Antibody replacements against ribosomal protein uL13

The starting design is an antibody Fv, with a heavy chain (HC) and a light chain (LC), modelled on large ribosomal subunit protein uL13 from Methanococcus maripaludis. All structures and binding effects here are computed rather than measured, and may be mistaken.

Target: MVVVNAENAVVGRLASYVAKLALSGEEITVVNAEKAIMTGNKEYIFQKYVQLRTRKSISNPKKMGPKYPRRPDDIVRRVIRGMLPYKKPRGVEAFKKIKIEVGVPEGVSIDINLGSAPNTIKYVTVGELSQFLGAKF

Starting design: VH: QVQLQQSGAELVKPGASVKLSCKASGYTLTINLMNWVRQRPEQGLEWIGWIMPRAGAIQYNEKFKGKATLTTDTSSSTAYMQLSRLTSEDSAVYFCARLLLPNMHSYWGQGTLVTVSA VL: DIVMTQSPATLSVTPGDRVSLSCRASQSIYGLLHWYQQKSHESPRLLIKYANELLSGIPSRFSGSGSGSDFTLSINSVEPEDVGVYYCQNATLSSFTFGAGTKLELK

Backbone model:
């Protein structure tokens, strides 16, 4: 099992890395999911996710479609899923090997740090986005 | 450039309903929440709710559920709020507002005065 | 719904005073709080977003602090033009509720 720290890691880069490890057969636990980052303007990112959460169902136009997740761990999990062939057996098996945690579970040691301290780049954390969407964690 | 033009003042009797409009120009209505806010005489701001125009998703302040109904007509870039079962406590100025924009100040309509008089 | 409580209701000041306006949320809203100023006969104007981010064009004498449920708007040297009502607003998507306001007036 490989423990990957998401703190200050750009979500897309984090997800690509974790997906590659899972496809190679590794079991992965991602920690500090709420501290992963998305680069760009905060309001633009918030507006994007409002749209994702308010889309209508394709199969029943009278009701809302499948809701995009609000919790930090679920958001990161969804991005990772998008990096896998999750509709094929190989991707399904890889996806099952990935666990995503808010914070760091007791007794867990970090093996890999993918993030670096941002200094001049505009960003929002996955935690901040989750808070905006109304998640409790 | 962004403008929110609201409908004119309303004078109505208790128990009646009224439908207020807010026409947006200078931006695409379909991608932004439209908020409605009430301000009673000599009182503070009260958030009523928001609507996501094309998707039709709506969130109300619990205080206004059953009182306010939000709709949109995206073809005319217009948001609507219907207020029902009006009482004198509903006499106020009603604003529409865009409150979530990148790197920008909030945008408010000019307000619509609603007077409920027996 | 999240209730926003502001205090004091009215604050009488002399130009040059340092003042602080309080806002408390009924539950944690993290840093998702905005501050507005409303002058007489005007629409509200956003001053500070996300508790502490001052908007461009707003004088540097304004600042915001706090997180969780307790927030403060500070004016380090009040100017006569700062007269008006100040509102805090919960900025979480489920409830954009305002506080009742703090009226800032000159003695």
């Amino acid at each position: 099992m490989v423990v990957v720290n998401a703190e200050n890691a750009v979500v897309g880069r984090l997800a690509s890395y974790v997906a590659k490890l899972a496809l190679s057969g590794e079991e992965i636990t991602v920690v500090n999911a709420e501290k992963a980052i998305m680069t760009g303007n905060k309001e633009y990112i918030f507006q994007k996710y409002v749209q994702l959460r308010t889309r209508k169902s394709i199969s029943n136009p009278k009701k809302m479609g499948p809701k995009y997740p609000r919790r930090p761990d679920d958001i990161v999990r969804r991005v990772i899923r998008g990096m896998l062939p999750y509709k094929k057996p190989r991707g399904v098996e890889a996806f099952k090997k990935i666990k995503i945690e808010v914070g760091v579970p007791e007794g867990v040691s970090i093996d890999i740090n993918l993030g670096s301290a941002p200094n001049t780049i505009k960003y929002v954390t996955v935690g901040e986005l989750s808070q905006f969407l109304g998640a409790k964690f | 450039q962004v403008q929110l033009q609201q409908s004119g003042a309303e004078l109505v009797k208790p128990g009646a309903s009224v439908k207020l409009s807010c026409k947006a120009s200078g931006y695409t209505l379909t991608i932004n929440l439209m908020n409605w806010v009430r301000q009673r005489p000599e009182q503070g701001l009260e958030w009523i709710g928001w609507i996501m125009p094309r998707a039709g998703a709506i969130q109300y302040n619990e205080k206004f559920k059953g009182k306010a109904t939000l709709t949109t007509d995206t073809s005319s870039s217009t948001a609507y709020m219907q207020l029902s079962r009006l009482t004198s406590e509903d006499s106020a100025v009603y604003f529409c507002a865009r409150l979530l924009l990148p790197n920008m100040h909030s945008y408010w309509g000019q307000g619509t005065l609603v007077t409920v008089s027996a | 719904d999240i209730v926003m409580t502001q205090s004091p209701a009215t604050l009488s000041v002399t130009p040059g005073d340092r003042v602080s306006l309080s806002c408390r949320a009924s539950q944690s809203i993290y840093g998702l709080l905005h501050w507005y100023q409303q002058k007489s006969h005007e629409s509200p104007r956003l001053l500070i977003k996300y508790a502490n981010e001052l908007l461009s064009g707003i004088p540097s004498r304004f600042s915001g602090s706090g997180s969780g449920s307790d927030f403060t708007l500070s004016i380090n040297s009040v100017e006569p033009e700062d007269v008006g009502v100040y509102y805090c607003q919960n900025a979480t998507l489920s409830s954009f509720t305002f506080g009742a306001g703090t009226k800032l007036e000159l003695k």

Numbering is sequential along each chain, and residues without an HC or LC label belong to the target. The heavy chain lies along the helical stretch from Glu43 to Thr54. The light chain meets that stretch around Lys42 and Glu43 and reaches a second helix at Gln131, Phe132 and Leu133. Each step modifies the reference, the best design so far, and is compared with it.

1. What happens with HC I31N in CDR-H1 and LC Y50L in CDR-L2? Result: The pair is predicted to bind worse. LC Tyr50 rests against Lys42, Glu43 and Phe46 and hydrogen-bonds to Glu43, whereas leucine, lacking the ring and hydroxyl, only grazes the first two. HC Asn31 keeps a backbone hydrogen bond to Gln51 but loses one to Gln47. Either loss may outweigh a new backbone bond from HC Ala55 to Lys56.

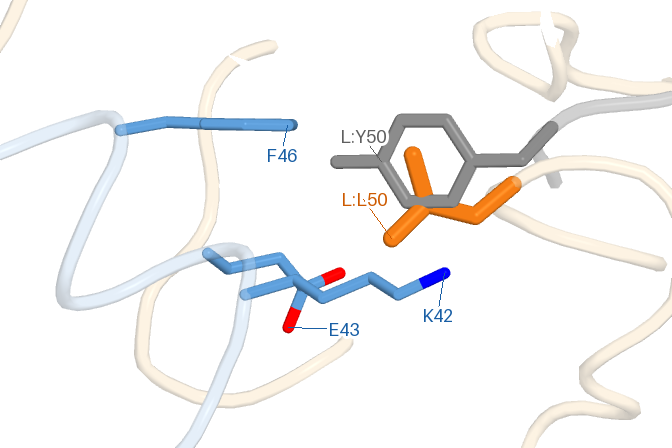
LC Y50L beside Lys42, Glu43 and Phe46, with the old side chain gray, the new one orange and target residues blue. Here and below, any dashes link polar atoms that lie close in one sampled model; some don't hold up in repeat predictions, and the text doesn't count them.

2. How do HC G56E, HC L101N and LC Y30E fare together? Result: They underperform in silico. No reliable pose emerges, so only the old contacts offer clues. HC Gly56 (CDR-H2) has no lasting contact, HC Leu101 (CDR-H3) brushes Glu43, and LC Tyr30 (CDR-L1) lies against Gln131. Trading that ring for a carboxylate near Glu128 could be costly.

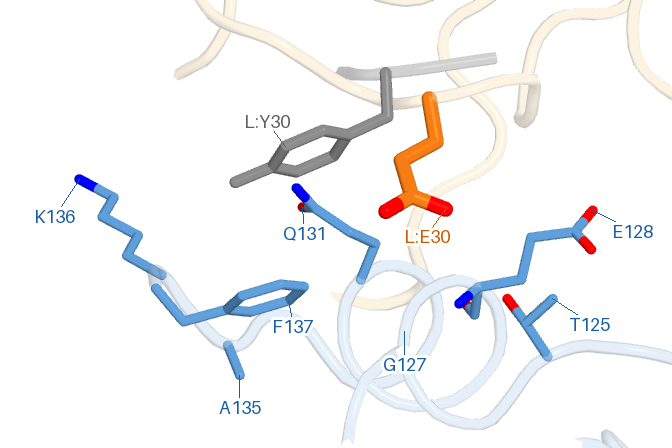
LC Y30E with Gly127, Glu128, Gln131 and Phe137.

3. What follows from HC A57Y, LC Y30P and LC E53D? Result: The predicted effect is strongly negative, and the placement is uncertain. Tyrosine may crowd Thr54, where the small HC Ala57 fits in CDR-H2. Proline removes the LC Tyr30 ring from Gln131, and aspartate may be too short to keep the salt bridge between LC Glu53 (CDR-L2) and Lys42.

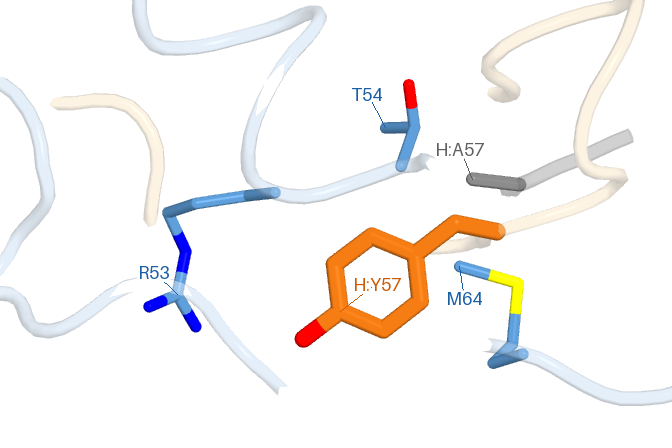
HC A57Y near Arg53, Thr54 and Met64.

4. What if HC N32F in CDR-H1 accompanies LC Y50L? Result: Predicted binding is worse. HC Phe32 packs against Gln47, which asparagine hardly reaches, and HC Leu101 closes on Glu43. However, LC Leu50 again gives up the tyrosine's packing and hydrogen bond, and the LC Glu53 bridge to Lys42 disappears. The shared pattern with step 1 casts suspicion on LC Y50L.

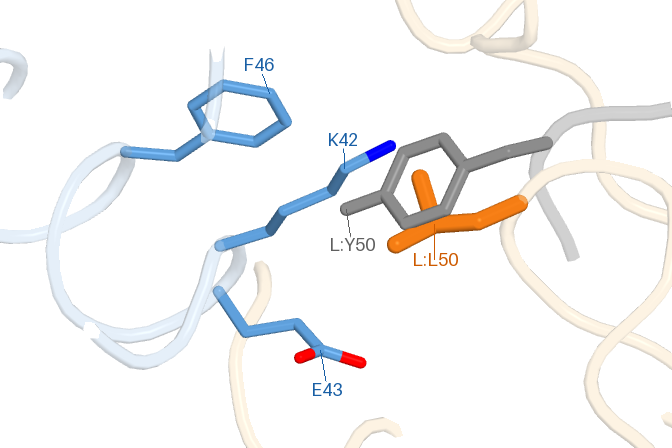
LC Y50L among Lys42, Glu43 and Phe46.

5. What do HC I31L and HC A55S do? Result: This pair outperforms in silico and becomes the reference. In CDR-H2, HC Ala55 simply touches Thr54. Serine adds a hydroxyl that bonds to the Thr54 backbone, and it meets Lys56 through packing and a backbone hydrogen bond. HC Leu31 keeps the backbone bond to Gln51 but drops the one to Gln47, so the serine is the likelier contributor.

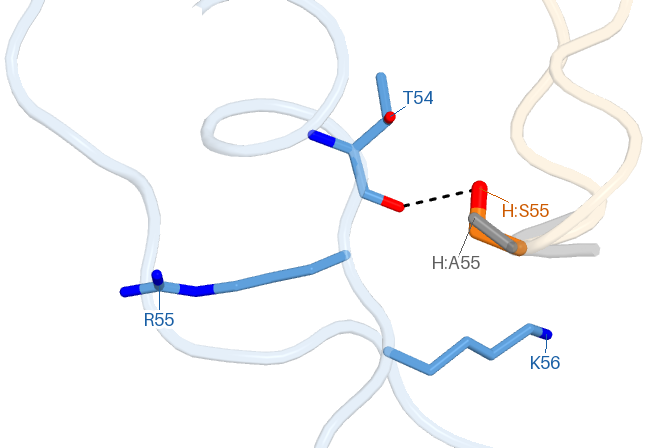
HC A55S with Thr54, Arg55 and Lys56.

6. How does the reference respond to HC L100D and LC S94R? Result: It is predicted to bind worse. HC Leu100 in CDR-H3 now sits against Phe46 and Phe132, a nonpolar surface ill suited to aspartate, which merely skims Gln47. In CDR-L3, LC Arg94 bonds to the Gly134 backbone where serine had no stable contact, but brings positive charge near Arg70. The LC Tyr50 hydrogen bond and LC Glu53 salt bridge also go, despite added contacts from CDR-L1.

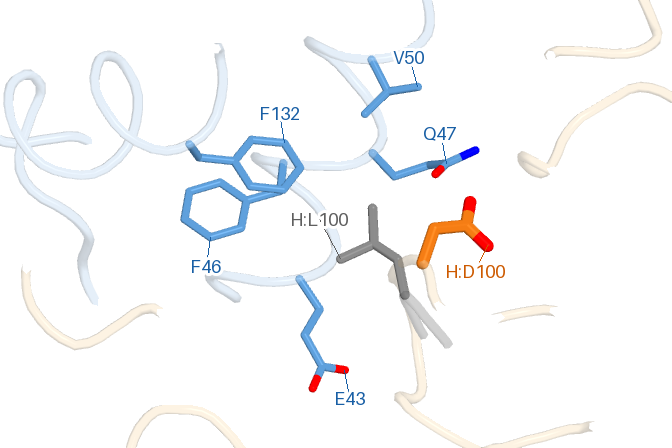
HC L100D amid Glu43, Phe46, Gln47, Val50 and Phe132.

7. What is the effect of LC G31E, LC A91I and LC T92S? Result: The predicted effect is positive, and all three carry forward. In CDR-L3, the larger LC Ile91 packs against Phe132, which alanine scarcely reaches. LC Ser92 hydrogen-bonds to the backbone of Gln131 and Phe132, where threonine makes only glancing contact. LC Glu31 in CDR-L1 just reaches Lys42 and Glu128, while LC Tyr30 spreads onto Gly127, Glu128 and Phe137. These gains apparently outweigh losses that include the LC Glu53 salt bridge.

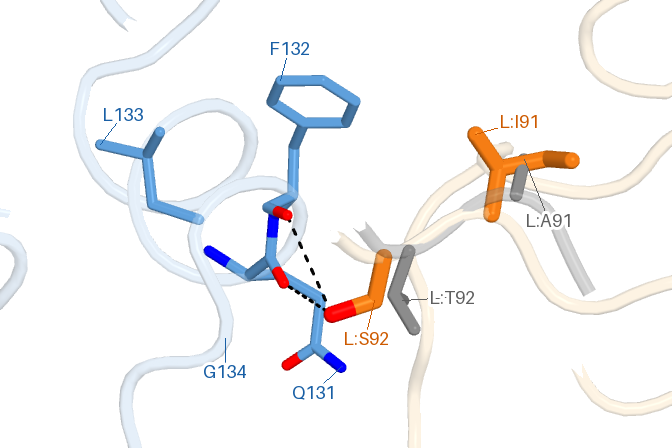
LC T92S and LC A91I beside Gln131, Phe132, Leu133 and Gly134.

8. Where do HC R54S, LC Y50K and LC S92A lead? Result: The design is predicted to bind far worse, and no dependable pose is found. Lysine removes the LC Tyr50 ring from Phe46 and puts positive charge near Lys42. Alanine lacks the hydroxyl of LC Ser92, plausibly its link to the target backbone. HC Arg54 in CDR-H2 bonds to Lys56 through backbone, so the role of its replacement is unclear.

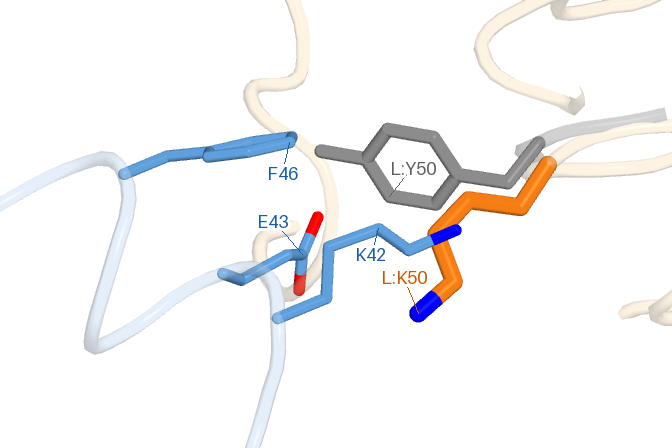
LC Y50K laid onto the earlier design's pose, with Lys42, Glu43 and Phe46.

9. What comes of HC L101F and HC P102S in CDR-H3? Result: The pair is predicted to bind better and joins the reference. HC Leu101 only brushes Glu43, but phenylalanine covers Glu43, Phe46, Gln47 and Val50. A broad ring on this partly nonpolar helix face is the probable gain, although serine could help by relaxing the loop. HC Ser102 gives up proline's faint contacts with Glu43 and Gln47, and LC Ser92 loses its bond to Phe132.

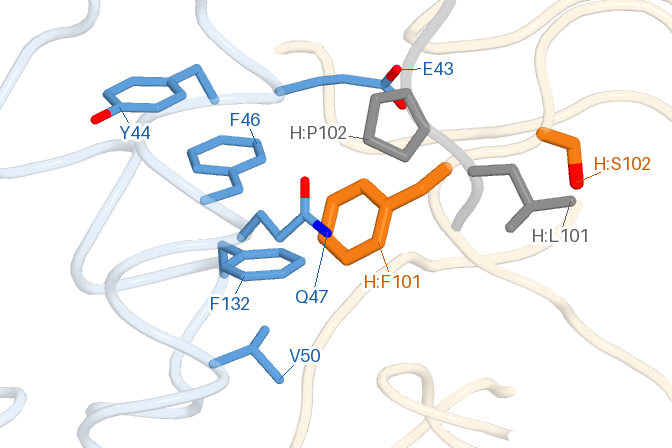
HC L101F and HC P102S with Glu43, Tyr44, Phe46, Gln47, Val50 and Phe132.

10. How do HC N32D, HC L33K and LC Y50S compare? Result: They underperform badly in silico, leaving no trustworthy pose. HC Asn32 makes little contact with Gln47, but neighbouring HC Leu33 rests on Val50, a poor partner for a charged lysine. Serine keeps a hydroxyl at LC position 50, yet probably cannot match the tyrosine's reach to Glu43 or its coverage of Phe46.

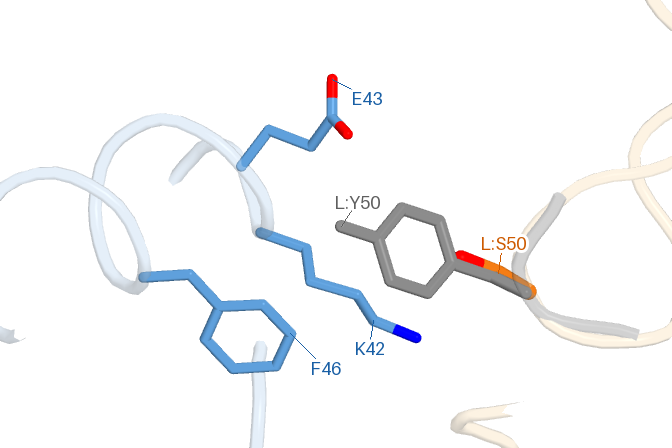
LC Y50S overlaid on the earlier design's pose, near Lys42, Glu43 and Phe46.

11. What about LC L32D with LC I91W? Result: Predicted binding is much worse, with no convincing placement. LC Leu32 in CDR-L1 nestles among Phe46, Glu128, Gln131 and Phe132, so aspartate would put a charge beside two rings and another carboxylate. Tryptophan may overfill the space against Phe132 that isoleucine occupies.

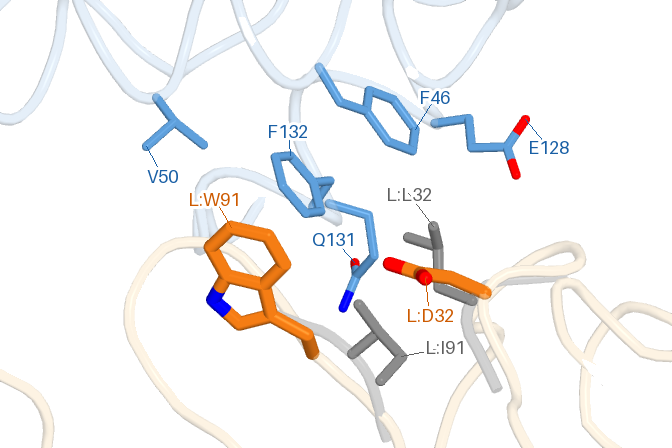
LC L32D and LC I91W on the earlier design's pose, with Phe46, Val50, Glu128, Gln131 and Phe132.

12. What do HC M52R, LC S28N and LC Y50R produce? Result: The predicted effect is heavily negative, and the pose is unresolved. HC Met52 in CDR-H2 leans on Thr54, where a bulky, charged arginine may fit poorly. LC Ser28 in CDR-L1 only skims Gln131. Arginine at LC position 50 might pair with Glu43, but it also neighbours Lys42 and sacrifices the aromatic ring.

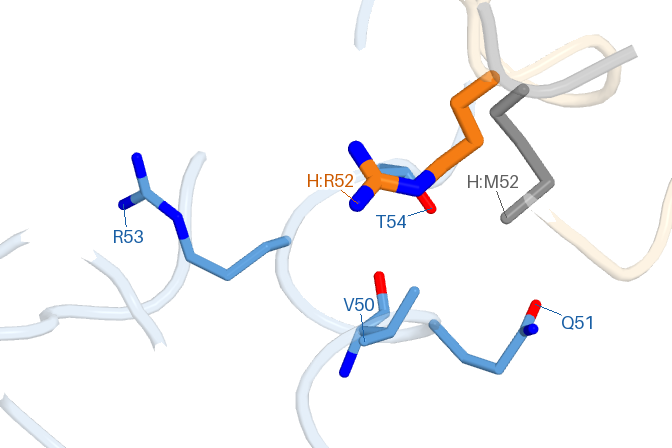
HC M52R set on the earlier design's pose, with Val50, Gln51, Arg53 and Thr54.

13. What happens with HC S55M and LC Y30K? Result: The variant is predicted to bind far worse. HC Met55 touches Gln51 and Arg55 but loses the serine's bond to the Thr54 backbone and its packing on Lys56. LC Lys30 keeps Gln131 and Phe137 while leaving Gly127 and Glu128, and its charge earns no salt bridge. A new backbone bond from LC Ser28 to Gln131 apparently cannot compensate.

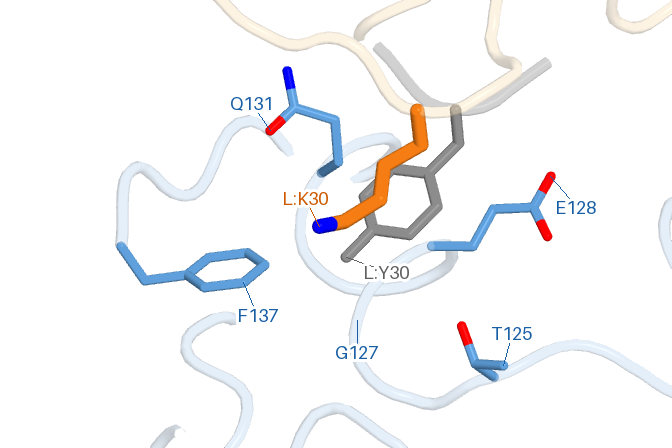
LC Y30K with Thr125, Gly127, Glu128, Gln131 and Phe137.

14. How do HC S55N, HC F101L and LC S92T fare? Result: They underperform in silico, and the binder shifts position. HC Asn55 still hydrogen-bonds to Thr54 but no longer packs against Arg55 and Lys56. The two reversions undo earlier contacts: HC Leu101 only grazes Glu43, and LC Thr92 loses the bond to the Gln131 backbone. CDR-H1 finds new contacts at Tyr44 and Gln47 but releases Gln51, while HC Trp50 and HC Met52 leave Thr54.

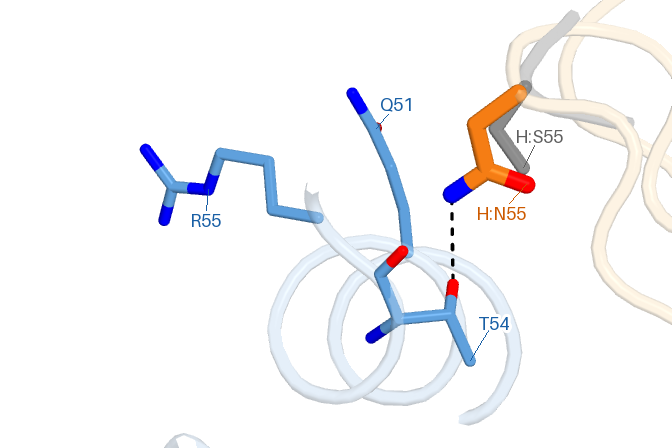
HC S55N with the old binder laid onto the new pose, beside Gln51, Thr54 and Arg55.

The best design overall comes from step 9. It carries HC I31L, A55S, L101F and P102S with LC G31E, A91I and T92S. It is predicted to bind far better than the start, and its interface is modelled with confidence.

Final design: VH: QVQLQQSGAELVKPGASVKLSCKASGYTLTLNLMNWVRQRPEQGLEWIGWIMPRSGAIQYNEKFKGKATLTTDTSSSTAYMQLSRLTSEDSAVYFCARLLFSNMHSYWGQGTLVTVSA VL: DIVMTQSPATLSVTPGDRVSLSCRASQSIYELLHWYQQKSHESPRLLIKYANELLSGIPSRFSGSGSGSDFTLSINSVEPEDVGVYYCQNISLSSFTFGAGTKLELK

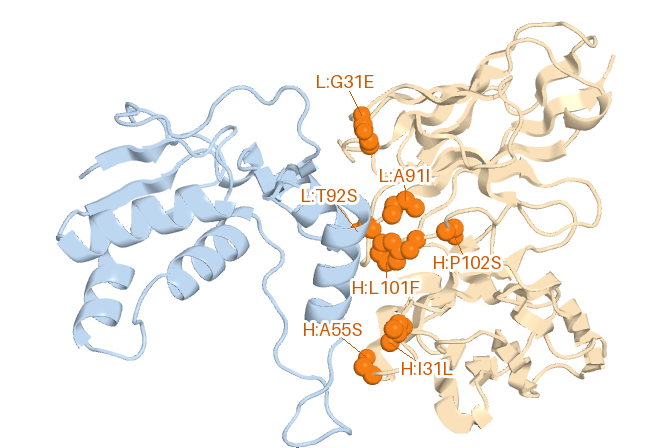
The whole final complex, with the target pale blue, the binder pale orange and side chains that differ from the start as orange spheres.

What does this target want? No replacement is tested alone, so each preference is an inference. The predictions favor nonpolar coverage of Phe46, Val50, Phe132 and Leu133, supplied by a ring at HC 101 and aliphatic side chains at HC 33 and 100 and LC 32, 91 and 93. They favor tyrosine at LC 50, for both packing and a hydrogen bond to Glu43, and at LC 30, across Gly127, Glu128, Gln131 and Phe137. Small serines suit HC 55 and LC 92, where they reach the backbone of Thr54 and Gln131.

The favored design also holds Thr54 with HC Trp50, HC Met52 and HC Ala57, and keeps backbone bonds from HC Leu31 to Gln51 and LC Leu93 to Phe132. It pairs framework LC Lys49 with Glu43 and LC Glu31 with Lys42, though that glutamate lies close to the like-charged Glu128. The predictions argue against removing either tyrosine, putting charge on the nonpolar patch, or adding bulk at HC 55, HC 57 or, beyond isoleucine, LC 91.